# Mutating a nanobody against a cupin

Target, a cupin from Actinomycetota (possibly a single domain of the protein): MKPELKSLDEPDQTPDLPRSIVQVVTLDGHSIMRLELEEGWRWSNDWRPVVKTASCRVPHDGLILSGTLHFEMDDGSSIDCTPGTVYSIPAGHDAWVVGAEPVRAIHWSHPSSK

Starting binder, a 125-residue nanobody: QVQLVESGGGSVQAGGSLRLSCAASGSTSSIQVFGWFRQAPGKEREGVAALNAKTGSTYYANSVKGRFTVSLDNAKNTVYLQMNSLKPEDTALYYCAAAIMFIGGGGFELEGAYWGQGTQVTVSA

A model of the two together, with the target as the first chain:
């Protein structure tokens, strides 16, 4: 594998999703995204009408840079993710911004080993 | 709503080639990515290739790199998968997908995806 360089300021994808800015780069076999989520953002309110699944089906690992992002898994378990926390979220969840501060986060996909 | 219709599947001997087509129709303005997936009996569906409709960038599973090519004809709203040097392990039901976002990595994840009904590809030894 050779080194690869991409910038989130020149993203490969900028999907038009409500109440957010989403910037995605894909490096040989995995994606990294920067998210900015508005105060009051909730996946089930804002993204579900466009994504059209009952809950978010994308597993992701992430890091909160600012704000607090709450995850509620389909099984009812939940966590609050605060700045500096690193988390791993399985497929099947809802999420929302807690409090008045917008969320800034980095999410990344797991590389496929196969 | 987006409708996807695959065609071009069939039977071929190992080493042969097939070209799959996927015609997209309906409200495609939010679609940024097309993808090809496959599912063999008794196995999980796996991503094969994806194409960013805005930039033309392409992504391939390691098992098909150098053998398969995904492309898009914007005038016809049709996505193609050219499959060369086919192997028996490529035998599967092949699905076209159209989505808002592609997330690479473990499963070729798509957000906001519409799916076709699939077209069978059978590669005999």
């Amino acid at each position: 594998m050779k080194p690869e360089l991409k910038s989130l300021d020149e993203p490969d994808q900028t999907p038009d999703l409500p109440r957010s800015i989403v910037q995605v780069v894909t490096l040989d076999g995995h994606s990294i995204m920067r998210l900015e989520l508005e105060e009051g953002w909730r996946w089930s309110n804002d993204w579900r009408p466009v994504v059209k699944t009952a809950s978010c089906r994308v597993p992701h690992d992430g890091l909160i840079l600012s704000g607090t992002l709450h995850f509620e898994m389909d099984d009812g378990s939940s966590i609050d993710c605060t700045p500096g926390t690193v988390y791993s979220i399985p497929a099947g969840h809802d999420a929302w911004v807690v409090g008045a501060e917008p969320v800034r986060a980095i999410h990344w996909s797991h590389p496929s080993s196969k | 709503q987006v409708q996807l219709v695959e065609s071009g599947g069939g039977s071929v001997q190992a080493g042969g080639s097939l070209r799959l087509s996927c015609a997209a129709s309906g409200s495609t303005s939010s679609i940024q990515v097309f993808g090809w997936f496959r599912q063999a009996p008794g196995k999980e569906r796996e991503g094969v290739a994806a194409l960013n409709a805005k930039t033309g960038s392409t992504y391939y599973a390691n098992s098909v790199k150098g053998r398969f090519t995904v492309s898009l004809d914007n005038a016809k709203n049709t996505v193609y998968l050219q499959m060369n040097s086919l192997k028996p392990e490529d035998t599967a039901l092949y699905y076209c997908a159209a989505a808002i976002m592609f997330i690479g990595g473990g499963g070729f994840e798509l957000e906001g995806a519409y799916w076709g009904q699939g077209t069978q590809v059978t590669v005999s030894a």

Residues are numbered sequentially along each chain, without an antibody scheme. All structures and binding outcomes here came from computation, and none was measured.

In the starting model, CDR3 covered most of the site. Binder Ile100 rested on Val50 in a target helix, while binder Met101 and Phe102 met a target loop at Pro15 and Gln13. Along the target's strands, binder Ile103 lay against Met33, and the backbone of binder Gly104 hydrogen-bonded to Ser31 and Ser109. Binder Gly105, Glu111 and Tyr114 reached target Gly29, Val58 and Lys52, respectively. CDR2 contacted target Asp12 and Thr26, and framework Lys65 formed a salt bridge with target Asp28.

## Design 1: F102E

In this binder, F102E was predicted to boost binding greatly. The CDR3 residue hydrogen-bonded to target Gln13 through its backbone, and that bond survived the exchange of an aromatic ring for a carboxylate. Target Ser31 switched its backbone partner from binder Gly104 to Ile103, and binder Tyr59 left target Thr26. These shifts did not readily explain so large a gain. This design became the running best.

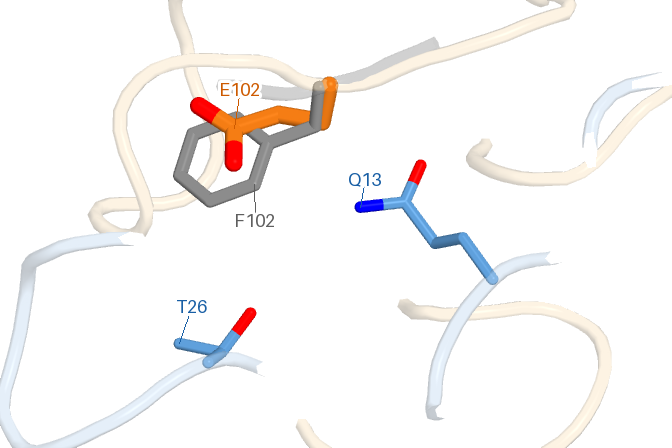
F102E beside target Gln13 and Thr26, with the old side chain gray, the new one orange and target residues blue. These views use one predicted model apiece and draw its polar contacts as dashes; the description keeps to bonds found in a majority of the models.

## Design 2: G106A

Following G106A, the target was expected to be bound about as well as by the running best. In CDR3, Gly106 had only grazed target Gly29 and Ser112, and alanine grazed Gly29 alone. The added methyl apparently found little to do, and the mutation was not kept.

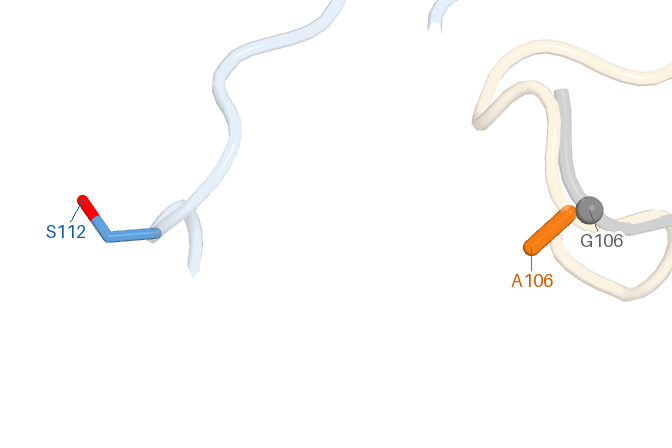
G106A with target Ser112.

## Design 3: N52L

N52L appeared beneficial to predicted binding. Asn52 in CDR2 had hydrogen-bonded to the backbone of target Asp12, whereas leucine lay against target Gln13. Binder Lys54 also settled onto target Pro11 and Asp12, and binder Tyr59 regained target Thr26. Broader packing across CDR2 may have outweighed the lost polar bond. N52L joined F102E in the running best.

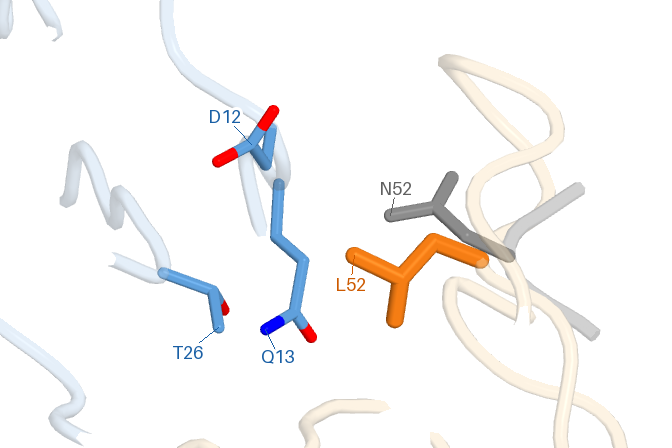
N52L with target Asp12, Gln13 and Thr26.

## Design 4: I100G

Once I100G was in the sequence, computed affinity was far lower. Binder Ile100 had made a nonpolar contact with target Val50, which glycine has no side chain to replace. The variant could not be placed reliably on the target, so lost packing and a looser CDR3 were only plausible causes. Isoleucine stayed.

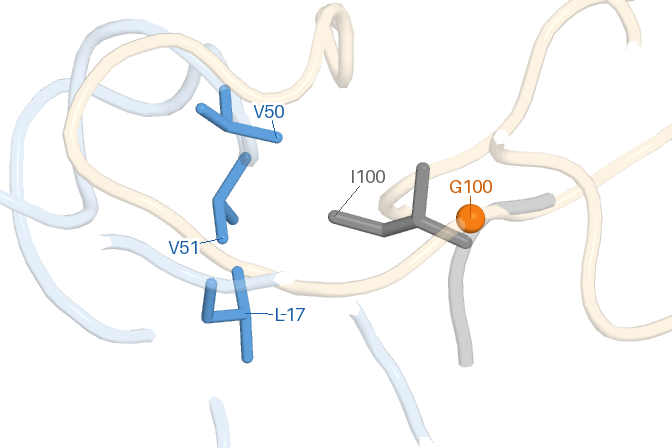
I100G laid onto the earlier design's pose, with target Leu17, Val50 and Val51.

## Design 5: K54G + I100V + G104A

Relative to the running best, K54G + I100V + G104A made the nanobody a poorer predicted binder. Glycine at binder position 54 gave up the lysine's packing against target Pro11, Asp12 and Thr14, and binder Gln32 left target Gln13. Binder Val100 kept target Val50 and added Pro15 and Leu17.

Binder Ala104 traded the bond to target Ser109 for a backbone bond with target His30 and packing against His110 and Pro111, while binder Glu109 gained hydrogen bonding to target Ser112. The losses may have outweighed these gains, but no single mutation could be blamed. None was kept.

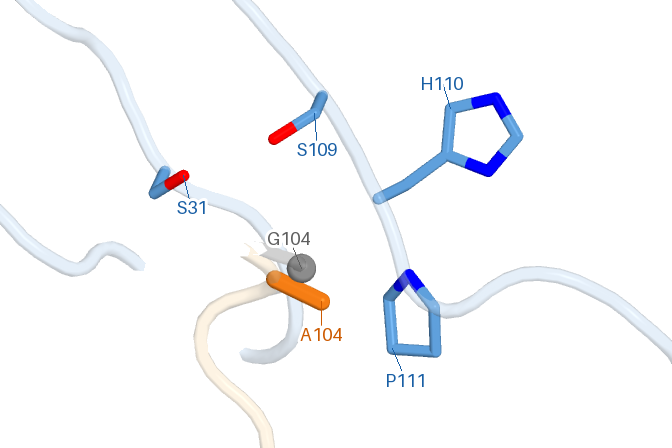
G104A with target Ser31, Ser109, His110 and Pro111.

## Design 6: T55L

With T55L included, the binder was predicted to underperform the running best by a wide margin. Leucine still touched target Asp12, as threonine had, but binder Gln32 lost its packing against target Gln13 and Thr14, and binder Lys54 lost target Pro11. A larger, wholly nonpolar side chain beside an aspartate may have displaced CDR2 and nearby CDR1. Threonine was retained.

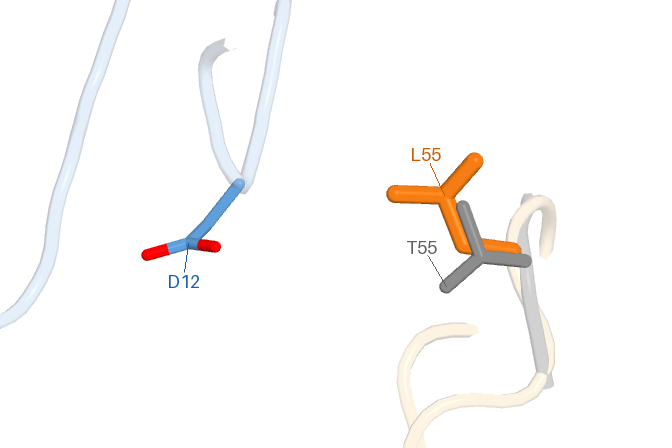
T55L beside target Asp12, with the old binder laid onto the new pose.

## Design 7: T55D + G104P + Y114R

In this binder, T55D + G104P + Y114R sharply reduced modelled binding. The original residues had contacted target Asp12, Ser109 and Lys52, respectively, but the variant yielded no trustworthy complex. Aspartate could have repelled target Asp12, and proline both restricts the backbone and removes its amide hydrogen. Neither explanation was isolated, and the set was discarded.

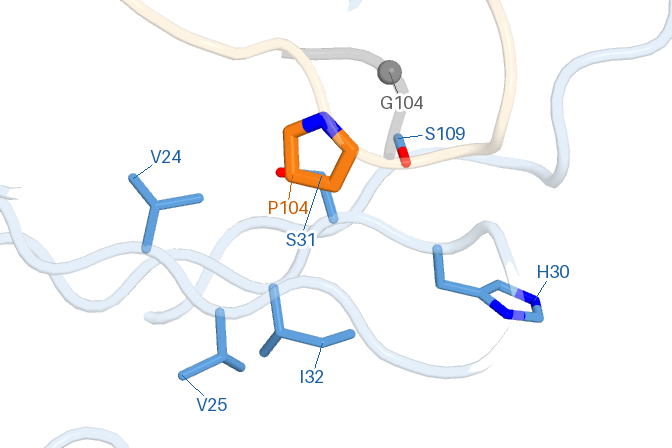
G104P laid onto the earlier design's pose, with target Val24, Val25, His30, Ser31, Ile32 and Ser109.

## Design 8: S57N

Following S57N, the target was predicted to be held about as well as before. Ser57 in CDR2 had no consistent target partner, and the longer asparagine only brushed target Asp12. The position seemed peripheral, and the running best stood.

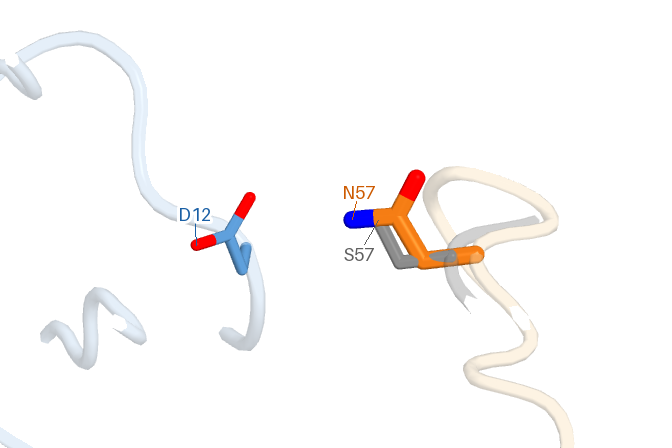
S57N with target Asp12.

## Design 9: Q32E + I100Y + E102F

Q32E + I100Y + E102F appeared highly detrimental to computed binding. In CDR1, Glu32 retained target Gln13 and Pro15 but lost target Thr14, including a hydrogen bond to its backbone. Unlike glutamine, charged glutamate has no side-chain donor. Binder Lys54 and Thr55 also withdrew from target Asp12, and the lysine from Pro11.

Binder Tyr100 stayed on target Val50, while binder Phe102 kept its bond to target Gln13 and added Ser31 and Thr26. Binder Met101 gained target Val24 and Met33. Loosening along the target's Pro11 to Thr14 loop may have outweighed such additions. The combination was dropped.

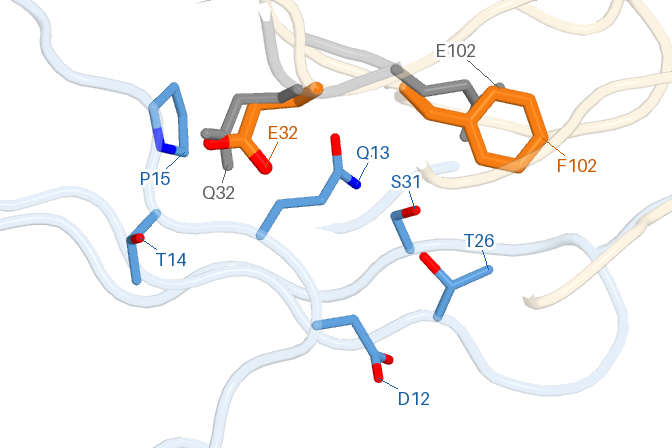
Q32E and E102F with target Asp12, Gln13, Thr14, Pro15, Thr26 and Ser31.

## Design 10: I100V

With I100V alone added to the sequence, predicted affinity was essentially unchanged. Valine, branched and nonpolar like isoleucine, preserved packing against target Val50 and reached Pro15 and Leu17, although binder Tyr59 left target Thr26. This suggested that design 5 had suffered from K54G, G104A or the combination. Ile100 remained in the running best.

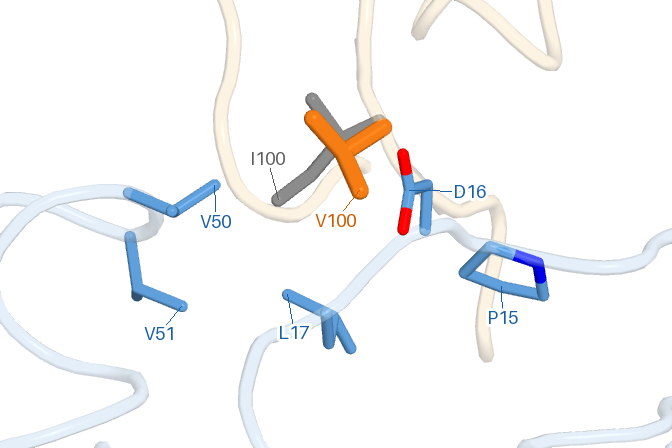
I100V with target Pro15, Asp16, Leu17, Val50 and Val51.

## Design 11: G106D

Relative to the running best, G106D gave a roughly equivalent binder in the model. Aspartate, like glycine, only skimmed target Gly29. Tolerance of both a methyl group and a charge suggested that this position faced solvent. The mutation was not carried forward.

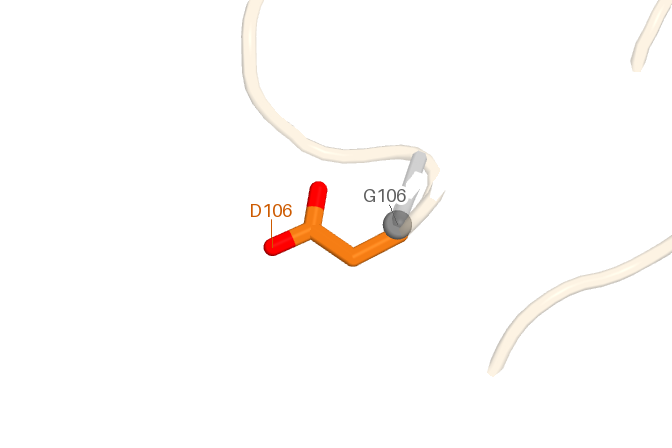
G106D, with no target residue near enough to be drawn.

## Design 12: I100M + G105H + E111Y

As long as I100M + G105H + E111Y was included, the binder was expected to fall far short of the running best. Binder Met100 added target Leu17 to the Val50 contact. Binder His105 replaced glycine's glancing contacts with packing against target Ser109 and Pro111 and a bond to the His110 backbone. Binder Tyr111 kept target Val58, added Trp47 and Val51, and hydrogen-bonded to Trp43.

However, binder Gln32 lost target Gln13, and binder Lys54 lost target Pro11 and Asp12. The bulkier CDR3 may have gained its contacts at the other loops' expense. The set was rejected.

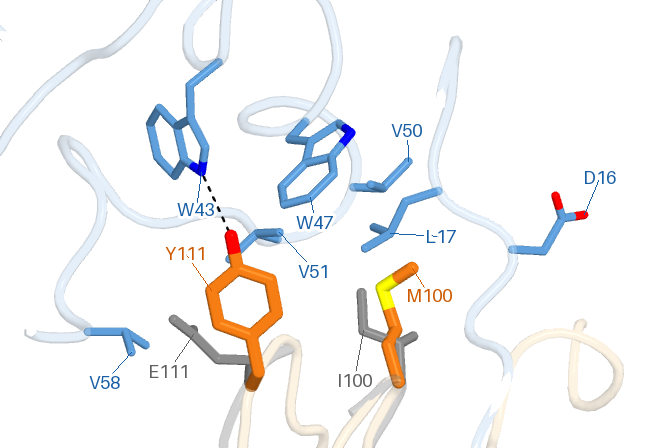
E111Y and I100M with target Asp16, Leu17, Trp43, Trp47, Val50, Val51 and Val58.

## Design 13: T55P + E102R + I103F

In this binder, T55P + E102R + I103F was predicted to reduce binding severely. Binder Thr55 had touched target Asp12, binder Glu102 had bonded to target Gln13, and binder Ile103 had engaged target Ser31 and Val58. No dependable pose emerged, and the effects of a constrained backbone, a reversed charge and added bulk could not be separated. None was kept.

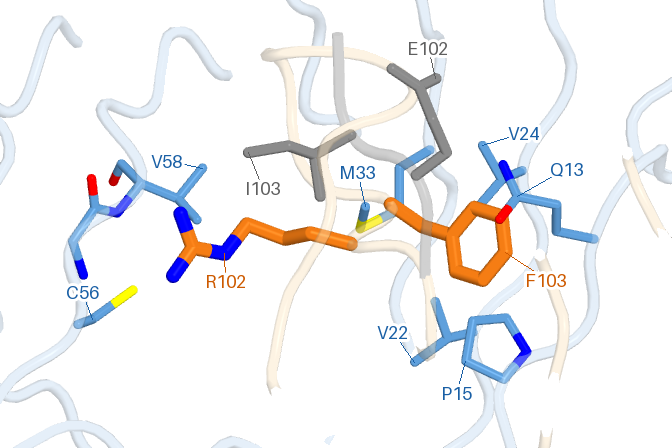
E102R and I103F laid onto the earlier design's pose, with target Gln13, Pro15, Val22, Val24, Met33, Cys56, Arg57 and Val58.

## Design 14: Y59V + E102F + G104L

Following Y59V + E102F + G104L, the target was predicted to be bound better than by the running best. Binder Leu104 kept glycine's backbone bond to target Ser109, added backbone bonding to Ser31, and nestled against target Thr26, Gly29 and His30. The smaller binder Val59 scarcely reached target Thr26, where tyrosine had rested, and the restored binder Phe102 kept the bond to target Gln13.

Elsewhere, binder Thr55 gained a hydrogen bond to target Asp12, and binder Lys65 recovered its salt bridge with target Asp28. Binder Ile103 moved its packing from target Val58 to Ser31, and binder Lys54 lost target Pro11. Leucine may have used room vacated by tyrosine, but the credit belonged to the whole set, which joined N52L in the new running best.

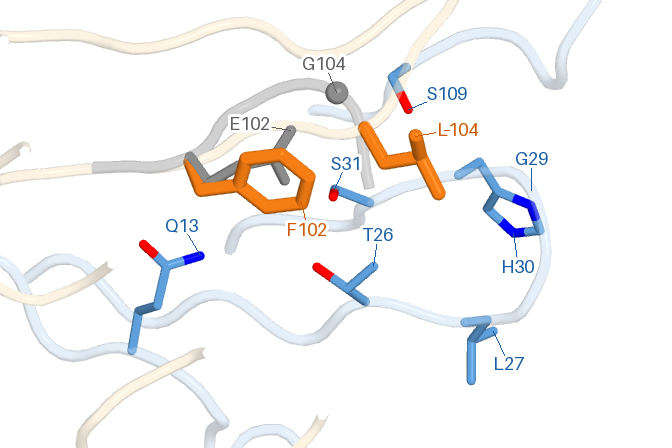
G104L and E102F with target Gln13, Thr26, Leu27, Gly29, His30, Ser31 and Ser109.

## Design 15: G105P

G105P appeared strongly detrimental to predicted binding. Binder Gly105 had lightly touched target Gly29 and the stretch from Ser109 to Ser112, whereas proline pressed against target Ser109 and His110. Those contacts did not explain the loss, although proline's ring may have strained the CDR3 backbone. Glycine stayed.

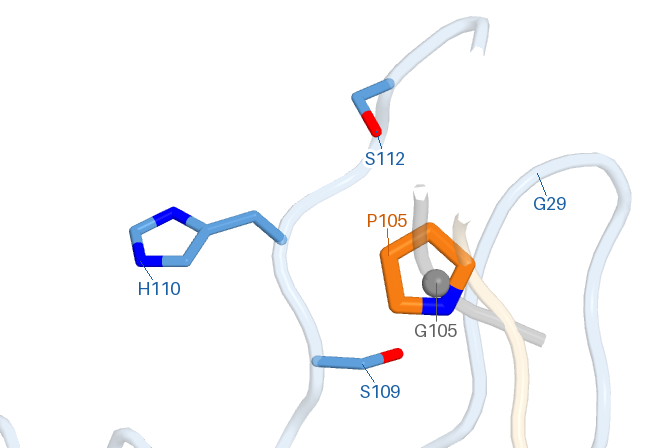
G105P with target Gly29, Ser109, His110 and Ser112.

## Design 16: L52I

Once L52I was in the sequence, modelled affinity was lower. Both isomers lay against target Asp12 and Gln13. Binder Met101 and Ile103 gained target Val24, but binder Gln32 lost packing against target Gln13 and Thr14, and binder Lys54 left target Asp12. Branching nearer the backbone may have shifted the binder away from this loop. Leucine was retained.

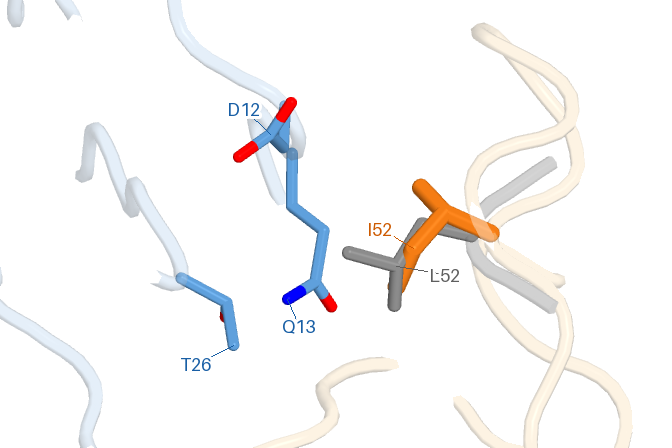
L52I with target Asp12, Gln13 and Thr26.

## Design 17: T55S + F102I + G112D

Relative to the running best, T55S + F102I + G112D made a much poorer predicted binder. Binder Thr55 and Phe102 had hydrogen-bonded to target Asp12 and Gln13, and binder Gly112 had just reached target Val50 and Val51. The variant's placement was uncertain. A carboxylate beside those valines could have been costly, though the other mutations may have contributed. The running best stood.

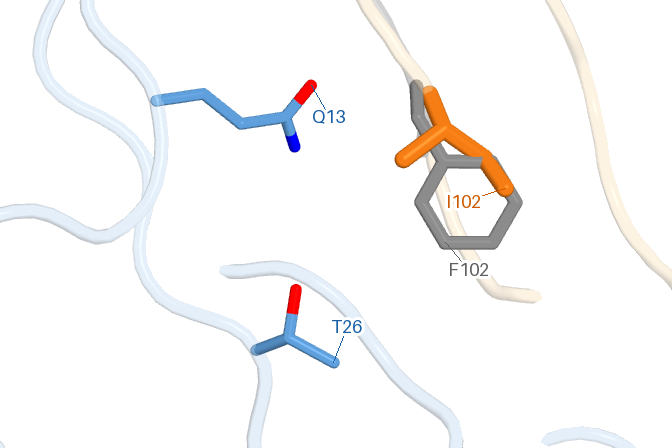
F102I with target Gln13 and Thr26.

## Design 18: G112F

With G112F included, the binder was expected to trail far behind the running best. A large ring replaced the glycine bordering target Val50 and Val51, and no reliable complex resulted. Since phenylalanine would suit valines chemically, lack of room or a need for glycine's backbone freedom seemed the likelier cause. Glycine was kept.

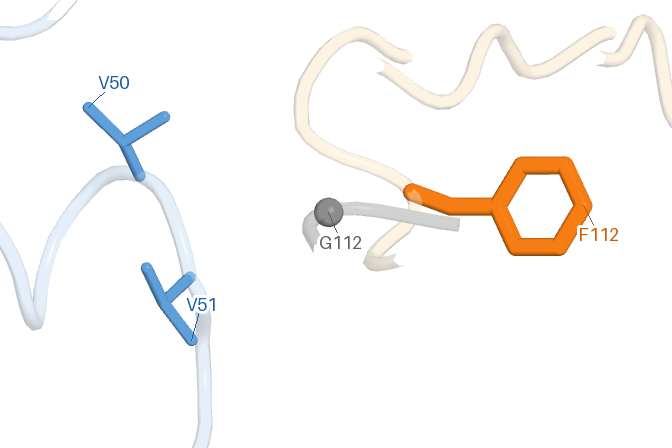
G112F with target Val50 and Val51.

## Design 19: M101E

In this binder, M101E greatly reduced computed binding. Binder Met101 had rested against target Pro15 and Met33, both nonpolar. The variant had no convincing pose, but burying a charge there would probably have cost hydration with little in return. Methionine remained.

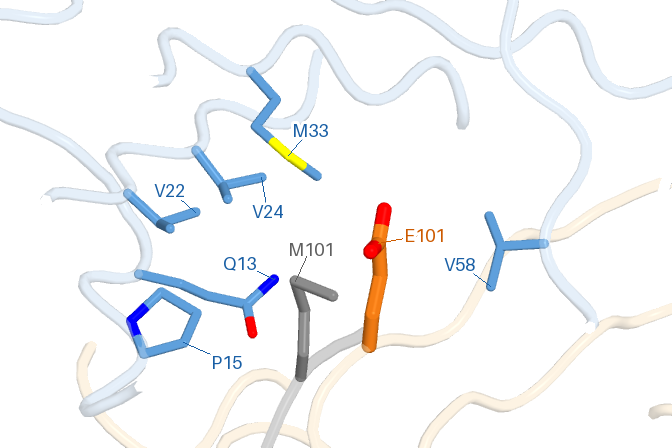
M101E with target Gln13, Pro15, Val22, Val24, Met33 and Val58.

## The final design

The best overall was design 14: QVQLVESGGGSVQAGGSLRLSCAASGSTSSIQVFGWFRQAPGKEREGVAALLAKTGSTVYANSVKGRFTVSLDNAKNTVYLQMNSLKPEDTALYYCAAAIMFILGGGFELEGAYWGQGTQVTVSA

It differed from the start by N52L + Y59V + G104L, since position 102 had returned to phenylalanine. It was predicted to bind far better than the starting nanobody, and its interface was modelled with confidence.

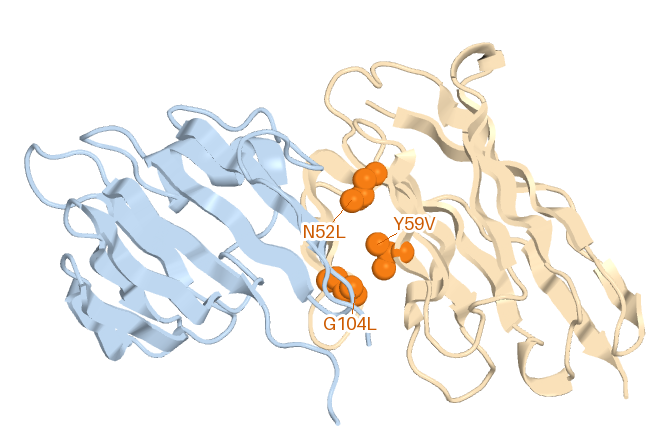
The whole final complex, with the target pale blue, the binder pale orange and side chains that differ from the start as orange spheres.

## What this target wants from a binder

The predictions favored a binder that held the target's Asp12 to Pro15 loop while CDR3 engaged the strands and helix. On the binder, that loop was served by an amide at Gln32, leucine in preference to isoleucine at 52, the long side chain of Lys54 and the small hydroxyl-bearing Thr55. Framework Lys65 supplied a positive partner for target Asp28.

In CDR3, they favored isoleucine or valine at 100 against target Val50, and nonpolar methionine at 101 against target Pro15 and Met33. Leucine at 104, in the company of binder Val59 and Phe102, combined packing with backbone bonds to target Ser31 and Ser109. Binder position 102 bonded through its backbone, and its preferred side chain seemed to depend on context. Binder Ile103 and Glu111 added packing but were never varied alone, while positions 57 and 106 tolerated the changes tried.

The predictions disfavored glycine at binder position 100, glutamate at 101, leucine at 55 and the tested replacements of Gly105 and Gly112. They also repeatedly disfavored designs that gained CDR3 contacts while loosening the hold of both CDR1 and CDR2 on the target loop.